Target, a DUF2007 domain-containing protein from Bacteroidota (possibly one domain of it): MAANDWQMVFSTGQAYQAYIIKDLLKDHEIEAVVIDKQDSFYVTVGEIEVYVEAENVIKAKHLIKKADF
Starting binder, a nanobody: QVQLVESGGGSVQAGGSLRLSCAASGRTSGILVMAWFRQAPGKERENVAVIRWRDGRTYYAESVKGRFTISRDNAKNTVYLQMNSLKPEDTAVYYCAAKAVTYDYYGSPYVADYWGQGTQVTVSS

In silico complex, binder last:
Amino acid sequence: MAANDWQMVFSTGQAYQAYIIKDLLKDHEIEAVVIDKQDSFYVTVGEIEVYVEAENVIKAKHLIKKADF
Amino acid sequence: QVQLVESGGGSVQAGGSLRLSCAASGRTSGILVMAWFRQAPGKERENVAVIRWRDGRTYYAESVKGRFTISRDNAKNTVYLQMNSLKPEDTAVYYCAAKAVTYDYYGSPYVADYWGQGTQVTVSS
Repeated sequence: MAANDWQMVFSTGQAYQAYIIKDLLKDHEIEAVVIDKQDSFYVTVGEIEVYVEAENVIKAKHLIKKADF
Repeated sequence: QVQLVESGGGSVQAGGSLRLSCAASGRTSGILVMAWFRQAPGKERENVAVIRWRDGRTYYAESVKGRFTISRDNAKNTVYLQMNSLKPEDTAVYYCAAKAVTYDYYGSPYVADYWGQGTQVTVSS
């Protein structure tokens, strides 16, 4: 079984930023998922989070930093 | 597929304590978030507490802050809800829930919600 954990690599108060990051990562063959803390699963309205598989965390964080958000 | 099983519910007098447990099994490697919800008779289900799986960050409903604590077992796929200073208005069925990554038939990941069957908590005055 390969690395199965997903880690947060980006957090934002603006949903469009999360999807820009997801698209950027997809362009580099890194799949990402987004959790919106505004759904009923959360007790407080909060940030939108982008997760990648653990094996991709370092590369993903590098790409995000390079994009200068 | 994630299966969630709650335990620890029961009856207690106001001011008492209970500890709920939720054991996760199946494809647990993709769990991102676990949470407790509750539903009192005639009311909508409401979120009580949330824990982010990897870093342990927590969030609480205002009505339970300072009285309830969500935590996880360092060694297992289990979360707990320690409920102190219980009040009659805490009476409800408590549900464990999780957000976890799964995959569609094209192999693309997405986040799905999973629910336990619930455990009854009854607080008498």

Residues are numbered sequentially along each chain as shown, not by an antibody scheme. No measured affinities support anything below: the structures and the binding outcomes alike are computed predictions.

The site on the target combined strand residues, among them W6, V33, I35, E49, Y51 and E53, with loop residues such as N4, D5, D39, F41 and Y42. It was therefore a greasy, aromatic surface dotted with acids. In the starting model, the binder's CDR1 residue L32 lay against W6, I35 and Y51 of the target, while V33 and A35 sat on its F41. From CDR2, R52 and R54 formed salt bridges with the target's E49 and D5. From CDR3, K99 paired with D39, and V101, Y103, P109 and V111 covered W6 and V33. Each design below was compared with the parent sequence, meaning the best design up to that point.

Under Y103T/Y110F, binding to the target was predicted to be worse. Both substitutions lay in CDR3. Y103 had rested on the target's W6, and T103 made no steady contact at all. Y110 only grazed V33, and F110 did the same. Elsewhere, the binder's N47 lost its hydrogen bond to the backbone of F41. A likely reason is that small, polar threonine could not replace an aromatic ring against tryptophan, though the two substitutions were not tested apart. The parent sequence stayed as it was.

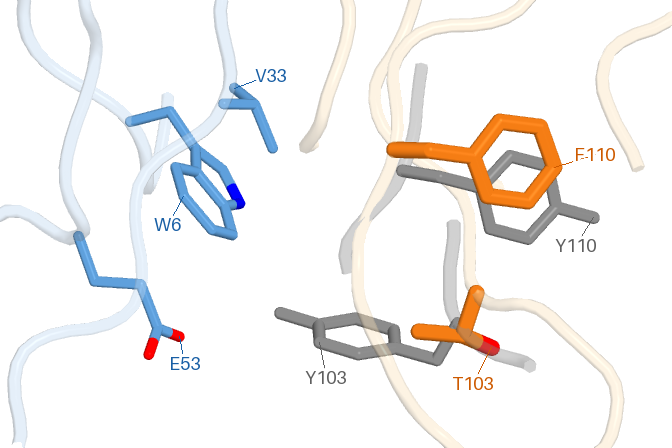
Y103T and Y110F near the target's W6, V33 and E53, with the old side chains in gray, the new ones in orange and the target's residues in blue. Dashes in these pictures mark polar contacts in a single prediction; the text follows the consensus of the predictions, so the two can differ.

Computed V111F against the parent sequence: strongly negative for binding. V111, in CDR3, had packed on V33 of the target. With phenylalanine there, the model no longer settled on a trustworthy pose, so there were no new contacts to read. Phenylalanine is as nonpolar as valine but much larger, so the inference is that this spot lacked room for a ring. The parent sequence was again unchanged.

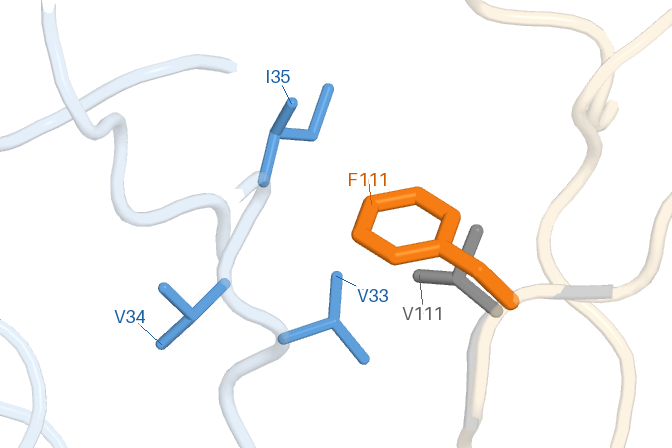
V111F beside the target's V33, V34 and I35.

Bottom line on R54V: improved binding, by prediction. R54, in CDR2, had formed a salt bridge with the target's D5 and packed on Q7. V54 gave up both and packed on Y51 instead. Losing a salt bridge would often be expected to hurt. Here, a nonpolar side chain against an aromatic one may have suited the surface better than an exposed charge pair. This was a single substitution, so the predicted gain belongs to it. R54V was carried forward into the parent sequence.

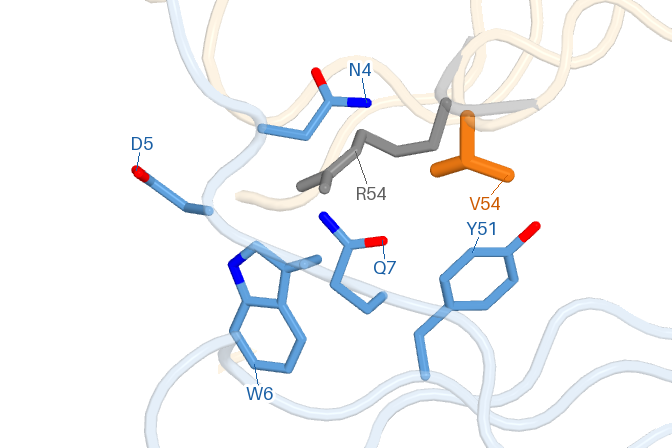
R54V among the target's N4, D5, W6, Q7 and Y51.

The V33Y/G56D variant's grip on the target was predicted to be tighter than before. V33, in CDR1, had packed on F41 and Y42 of the target. Y33 packed on I35, K37 and E49 instead, and formed hydrogen bonds to K37 and E49. G56, in CDR2, touched nothing steadily, and neither did D56. The contacts suggest that tyrosine helped by offering both a broad ring and a polar hydroxyl, but the contribution of D56 was not separated out. Both substitutions joined the parent sequence.

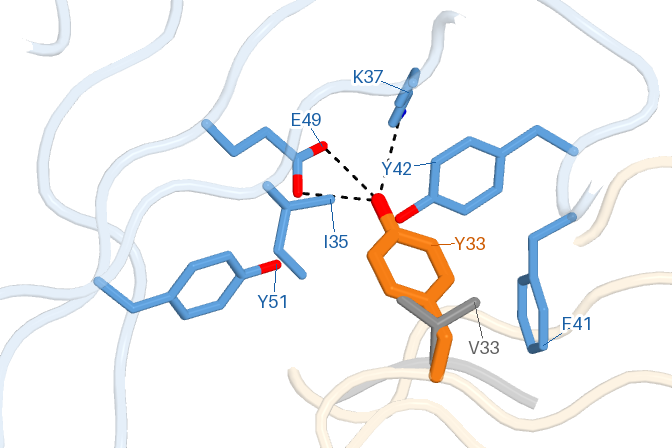
V33Y facing the target's I35, K37, F41, Y42, E49 and Y51.

With S29R/Y103F, this binder was predicted to grip the target about the same. S29, in CDR1, had hydrogen-bonded to the target's D5, partly backbone to backbone, and packed on it. R29 kept the backbone pairing and the packing and added a salt bridge with D5. In CDR3, Y103 had only brushed W6 and E53 in this parent, whereas F103 packed on W6. The binder's Y33 also gained packing on V45. These apparent gains did not add up to a better prediction, and the contacts do not show why. The parent sequence was kept.

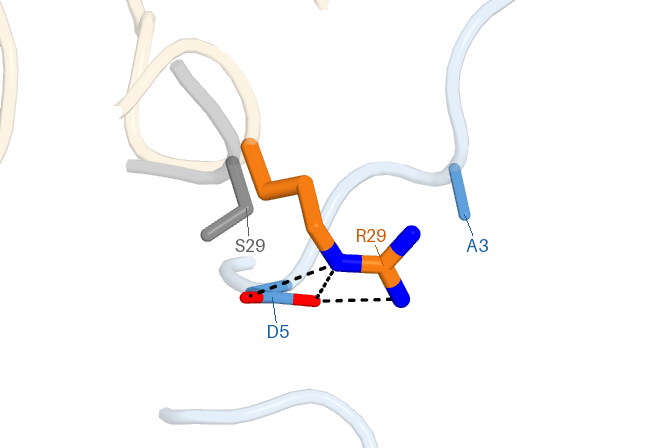
S29R next to the target's A3 and D5.

Under L32M/V111W, binding to the target was predicted to be far worse. L32, in CDR1, had packed on I35 and Y51 of the target, and V111, in CDR3, on V33 and I35. Neither replacement appeared in a pose that could be trusted. Tryptophan is bulkier still than phenylalanine, so crowding at 111 is a reasonable inference. What methionine did at 32 cannot be told from this pair. The parent sequence did not change.

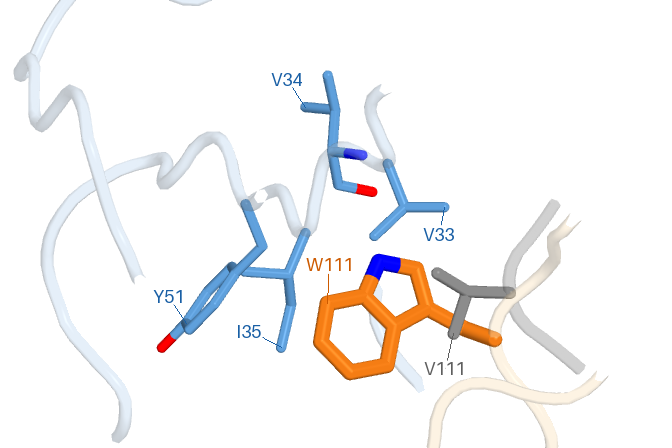
V111W at the target's V33, V34, I35 and Y51.

Computed W53I/A112K against the parent sequence: positive for binding. W53, in CDR2, had merely grazed the target's N4, and I53 did likewise. A112, in CDR3, touched nothing steadily, and nor did K112. The one new contact was elsewhere, a hydrogen bond from the binder's Y103 to E53. The contacts at the two changed positions do not explain the predicted gain, and neither substitution can be credited alone. Both were carried forward into the parent sequence.

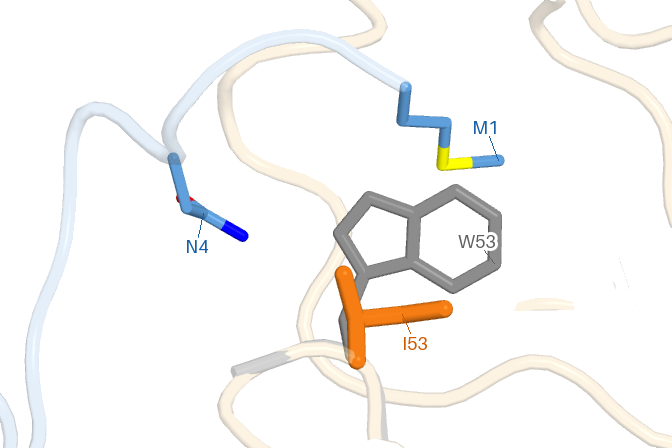
W53I near the target's M1 and N4.

Bottom line on L32Y/Y110F: far poorer binding, by prediction. L32 had packed on the target's I35 and Y51, while Y110 only skimmed V33. The model gave no reliable placement for either new side chain. Tyrosine is larger than leucine and carries a polar hydroxyl, so it may have fitted poorly between these nonpolar neighbors, although Y110F came along with it. The parent sequence stood.

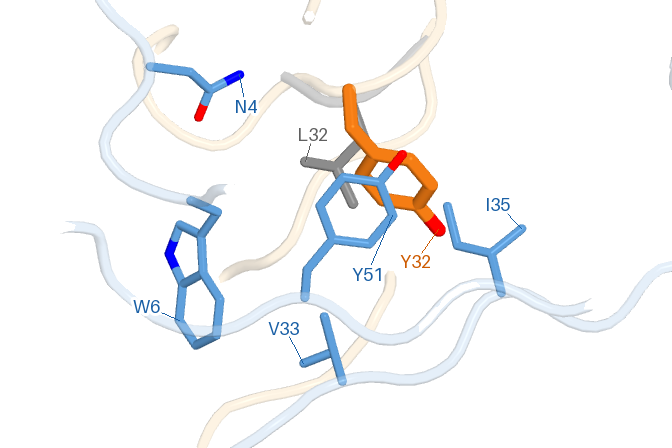
L32Y, laid onto the earlier design's pose, with the target's N4, W6, V33, I35 and Y51.

The I31D variant's grip on the target was predicted to be looser than before. I31, in CDR1, had used its backbone to hydrogen-bond to N4 of the target. D31 lost that bond and just grazed M1, and the nearby S29 lost its backbone pairing with D5. The binder's A35, A97 and K99 all gained packing on F41, without rescuing the prediction. Placing a negative charge close to the target's own acid, D5, is a plausible cause. The parent sequence was retained.

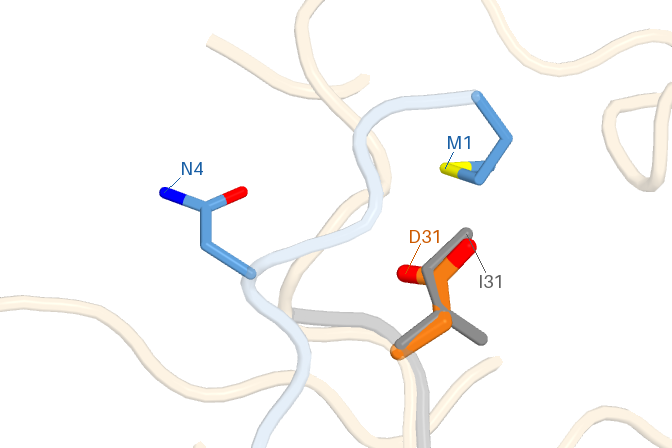
I31D by the target's M1 and N4.

With Y103L/D113V, this binder was predicted to grip the target worse. Both positions are in CDR3. Y103 had packed on W6 and hydrogen-bonded to E53 of the target, and L103 made no steady contact. D113 had sat close to D39, a like charge, while V113 packed on F41. A35, A97 and K99 of the binder also gained packing on F41, and F37 lost its packing on Y42. Removing the repulsion at 113 looked favorable on paper, so the loss of the tyrosine's contacts is the likelier culprit, though the pair was not split. The parent sequence remained.

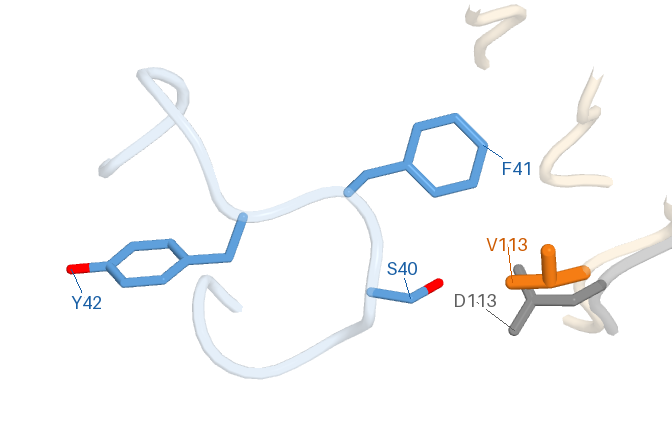
D113V with the target's S40, F41 and Y42.

Under S29P/R52K, binding to the target was predicted to be worse. P29 lost the hydrogen bonds and packing that S29 had made with the target's D5, and packed on A2 instead. In CDR2, K52 kept the salt bridge that R52 had formed with E49 but lost its packing on M8. Further away, Y33 lost packing on E49, N47 lost packing on Y42, and Y103 lost its hydrogen bond to E53, while K99 gained packing on I35. The lost polar contacts with D5 probably mattered, but the blame cannot be divided. The parent sequence was not altered.

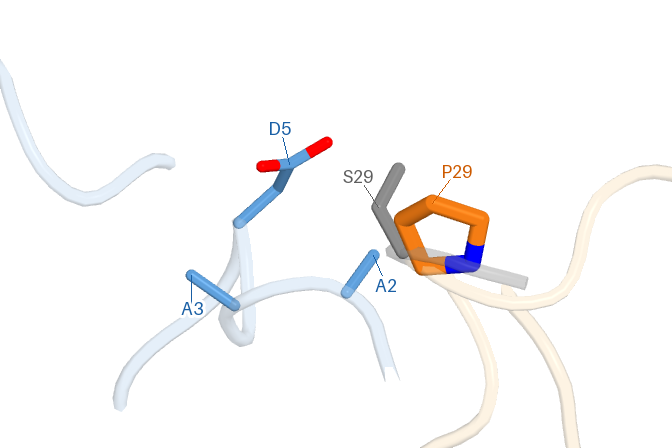
S29P close to the target's A2, A3 and D5.

Computed G30P/L32N against the parent sequence: strongly negative for binding. Both substitutions fell in CDR1. G30 had only brushed the target's W6, whereas L32 had packed on I35 and Y51. No dependable pose emerged for either replacement. Asparagine is polar where leucine met a nonpolar surface, which may account for part of the drop; rigid proline next door could account for some as well. The parent sequence held.

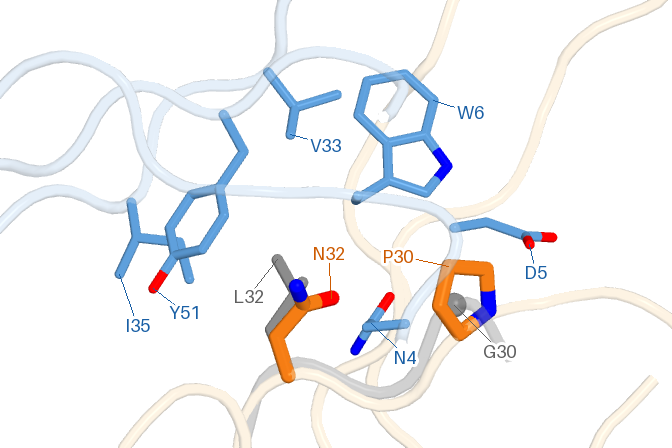
L32N and G30P, laid onto the earlier design's pose, among the target's N4, D5, W6, V33, I35 and Y51.

Bottom line on A35N/K99Y: poorer binding, by prediction. A35, in CDR1, had packed on Y42 of the target, and N35 touched it only lightly. K99, in CDR3, had formed a salt bridge with D39 and packed on Y42. Y99 gave up both and packed on I35 and S40. N47 of the binder also lost its packing on Y42. Uncharged tyrosine could not pair with D39, which may have cost more than its new packing returned. The parent sequence was kept.

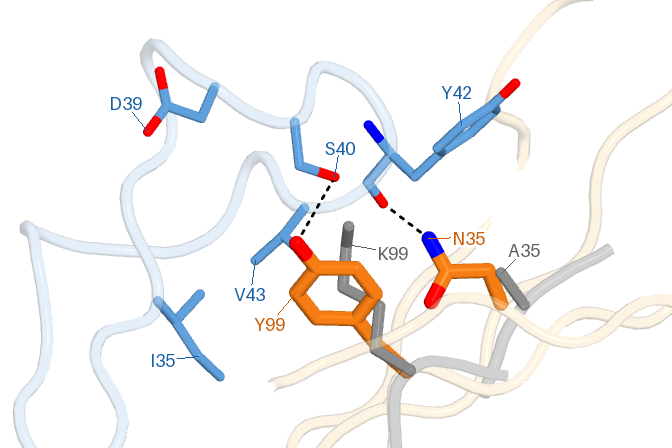
K99Y and A35N around the target's I35, D39, S40, Y42 and V43.

The I31F/K99S variant's grip on the target was predicted to be looser than before. F31 kept the backbone hydrogen bond to the target's N4 that I31 had made. S99 lost the salt bridge with D39 and only skimmed Y42. The binder's Y59 gained packing on V45. Since the contact at 31 survived, the missing positive charge at 99 is the more likely weakness, but this remains an inference from a pair. The parent sequence did not move.

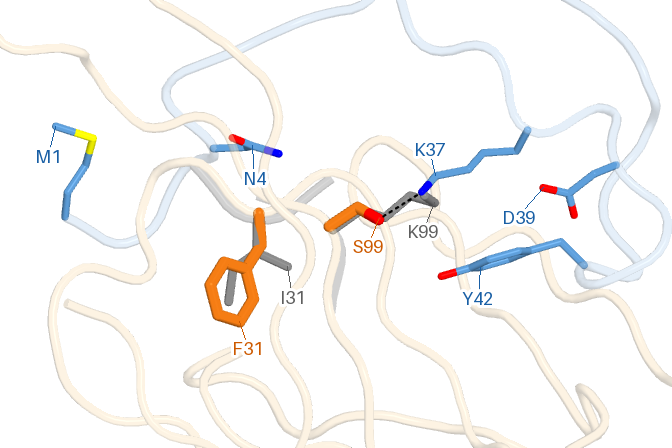
K99S and I31F with the target's M1, N4, K37, D39 and Y42.

With Y33I/Y110N, this binder was predicted to grip the target worse. Y33 had packed on I35, Y42 and E49 of the target and hydrogen-bonded to E49. I33 kept only the packing on I35. Y110 had barely reached V33, and N110 did no more. Isoleucine has neither a ring nor a polar group to offer E49, which fits the loss. The parent sequence stayed in place.

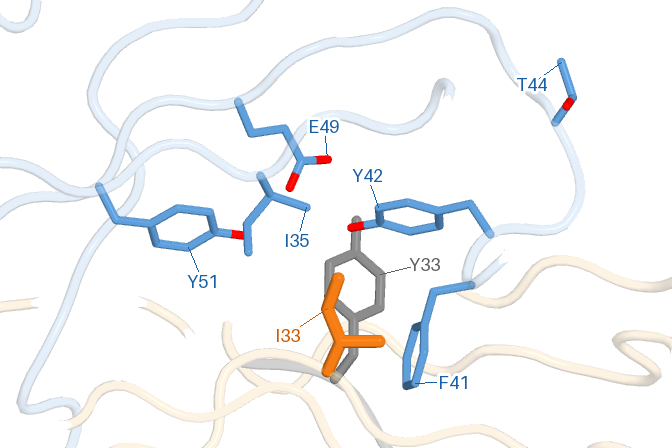
Y33I before the target's I35, F41, Y42, T44, E49 and Y51.

Under L32K/V50I, binding to the target was predicted to be far worse. L32 had packed on the target's I35 and Y51, and V50, in CDR2, on Y42 and T44. The model was not confident where either new side chain would sit. A charged lysine among nonpolar neighbors is the more obvious problem, since V50I was a mild change, but the two were not separated. The parent sequence was unchanged.

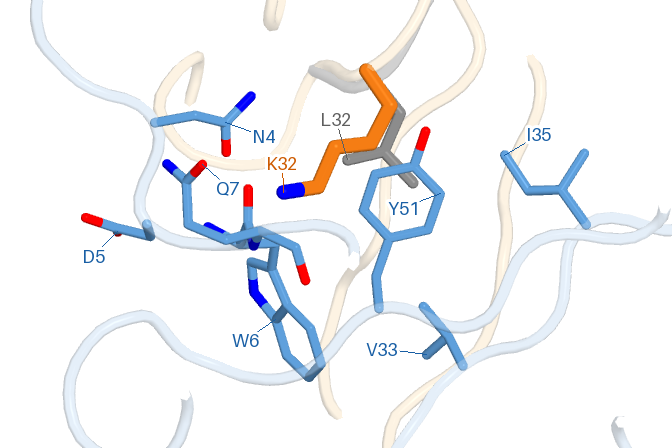
L32K, laid onto the earlier design's pose, near the target's N4, D5, W6, Q7, V33, I35 and Y51.

Computed Y33F/V111Q against the parent sequence: negative for binding. F33 kept the ring and packed on I35 and F41 of the target, but lost the hydrogen bond to E49 and the packing on Y42 and E49. Q111 replaced firm packing on V33 and I35 with light touches. A35 and A97 gained packing on F41, and Y59 on V45, while S29 lost packing on D5, and F37 and N47 lost packing on Y42. A missing hydroxyl at 33 and a polar side chain at 111 could each have contributed. The parent sequence was not replaced.

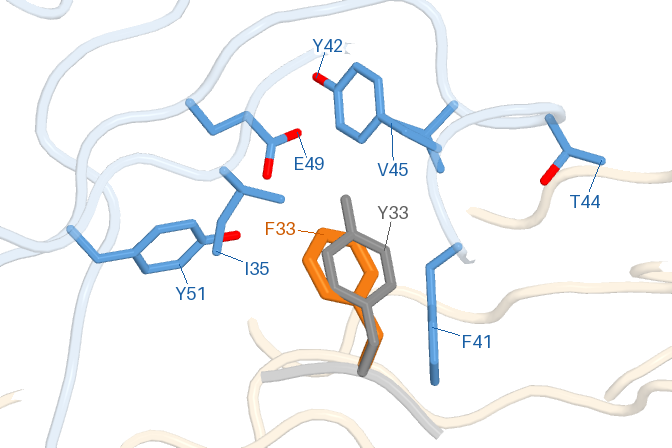
Y33F facing the target's I35, F41, Y42, T44, V45, E49 and Y51.

The best design overall was thus the parent sequence carrying V33Y, W53I, R54V, G56D and A112K. It was predicted to bind far better than the starting nanobody, with moderate confidence in its modelled interface.

Best design: QVQLVESGGGSVQAGGSLRLSCAASGRTSGILYMAWFRQAPGKERENVAVIRIVDDRTYYAESVKGRFTISRDNAKNTVYLQMNSLKPEDTAVYYCAAKAVTYDYYGSPYVKDYWGQGTQVTVSS

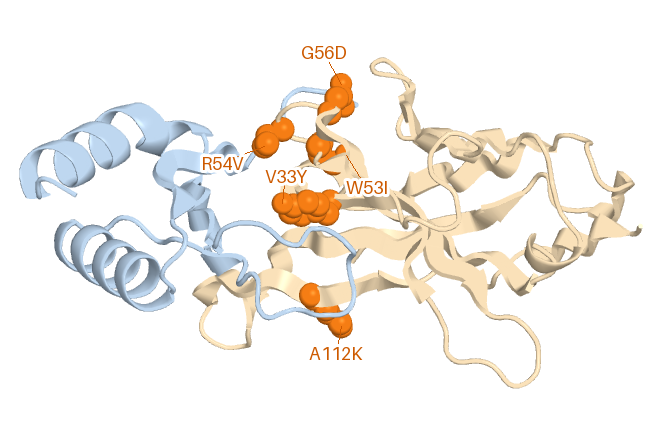
The whole final complex, with the target in pale blue, the binder in pale orange and the side chains that differ from the start as orange spheres.

What this target wants from a binder, as far as the predictions go, is a compact nonpolar center ringed by well-placed polar groups. At 32, they favor leucine against the target's I35 and Y51: methionine, tyrosine, asparagine and lysine all came out far worse, though always with a partner substitution. At 111, they favor valine against V33 and I35. Phenylalanine failed there by itself, and tryptophan and glutamine fared badly in pairs.

At 33, tyrosine is favored for its ring and its hydrogen bond to E49, with the caution that every change there was paired. At 103, an aromatic side chain suits W6: threonine and leucine appeared in worse designs, while phenylalanine appeared in one that held even. At 99, a positive charge facing D39 seems worth keeping, and at 52 one facing E49 is reasonable, though only lysine was tried there, alongside S29P.

At 54, valine against Y51 is favored over arginine, and that comparison is clean. So is the warning against aspartate at 31, near N4 and D5. At 29, serine or arginine can engage D5, whereas proline is doubtful. The gain from W53I with A112K has no clear explanation in the contacts, and the role of G56D is unknown, so neither should be turned into a rule. Above all, the predictions advise against bulk at 111, against polar or charged replacements at 32, and against trading away the polar contacts with E49 and D39 for looser packing.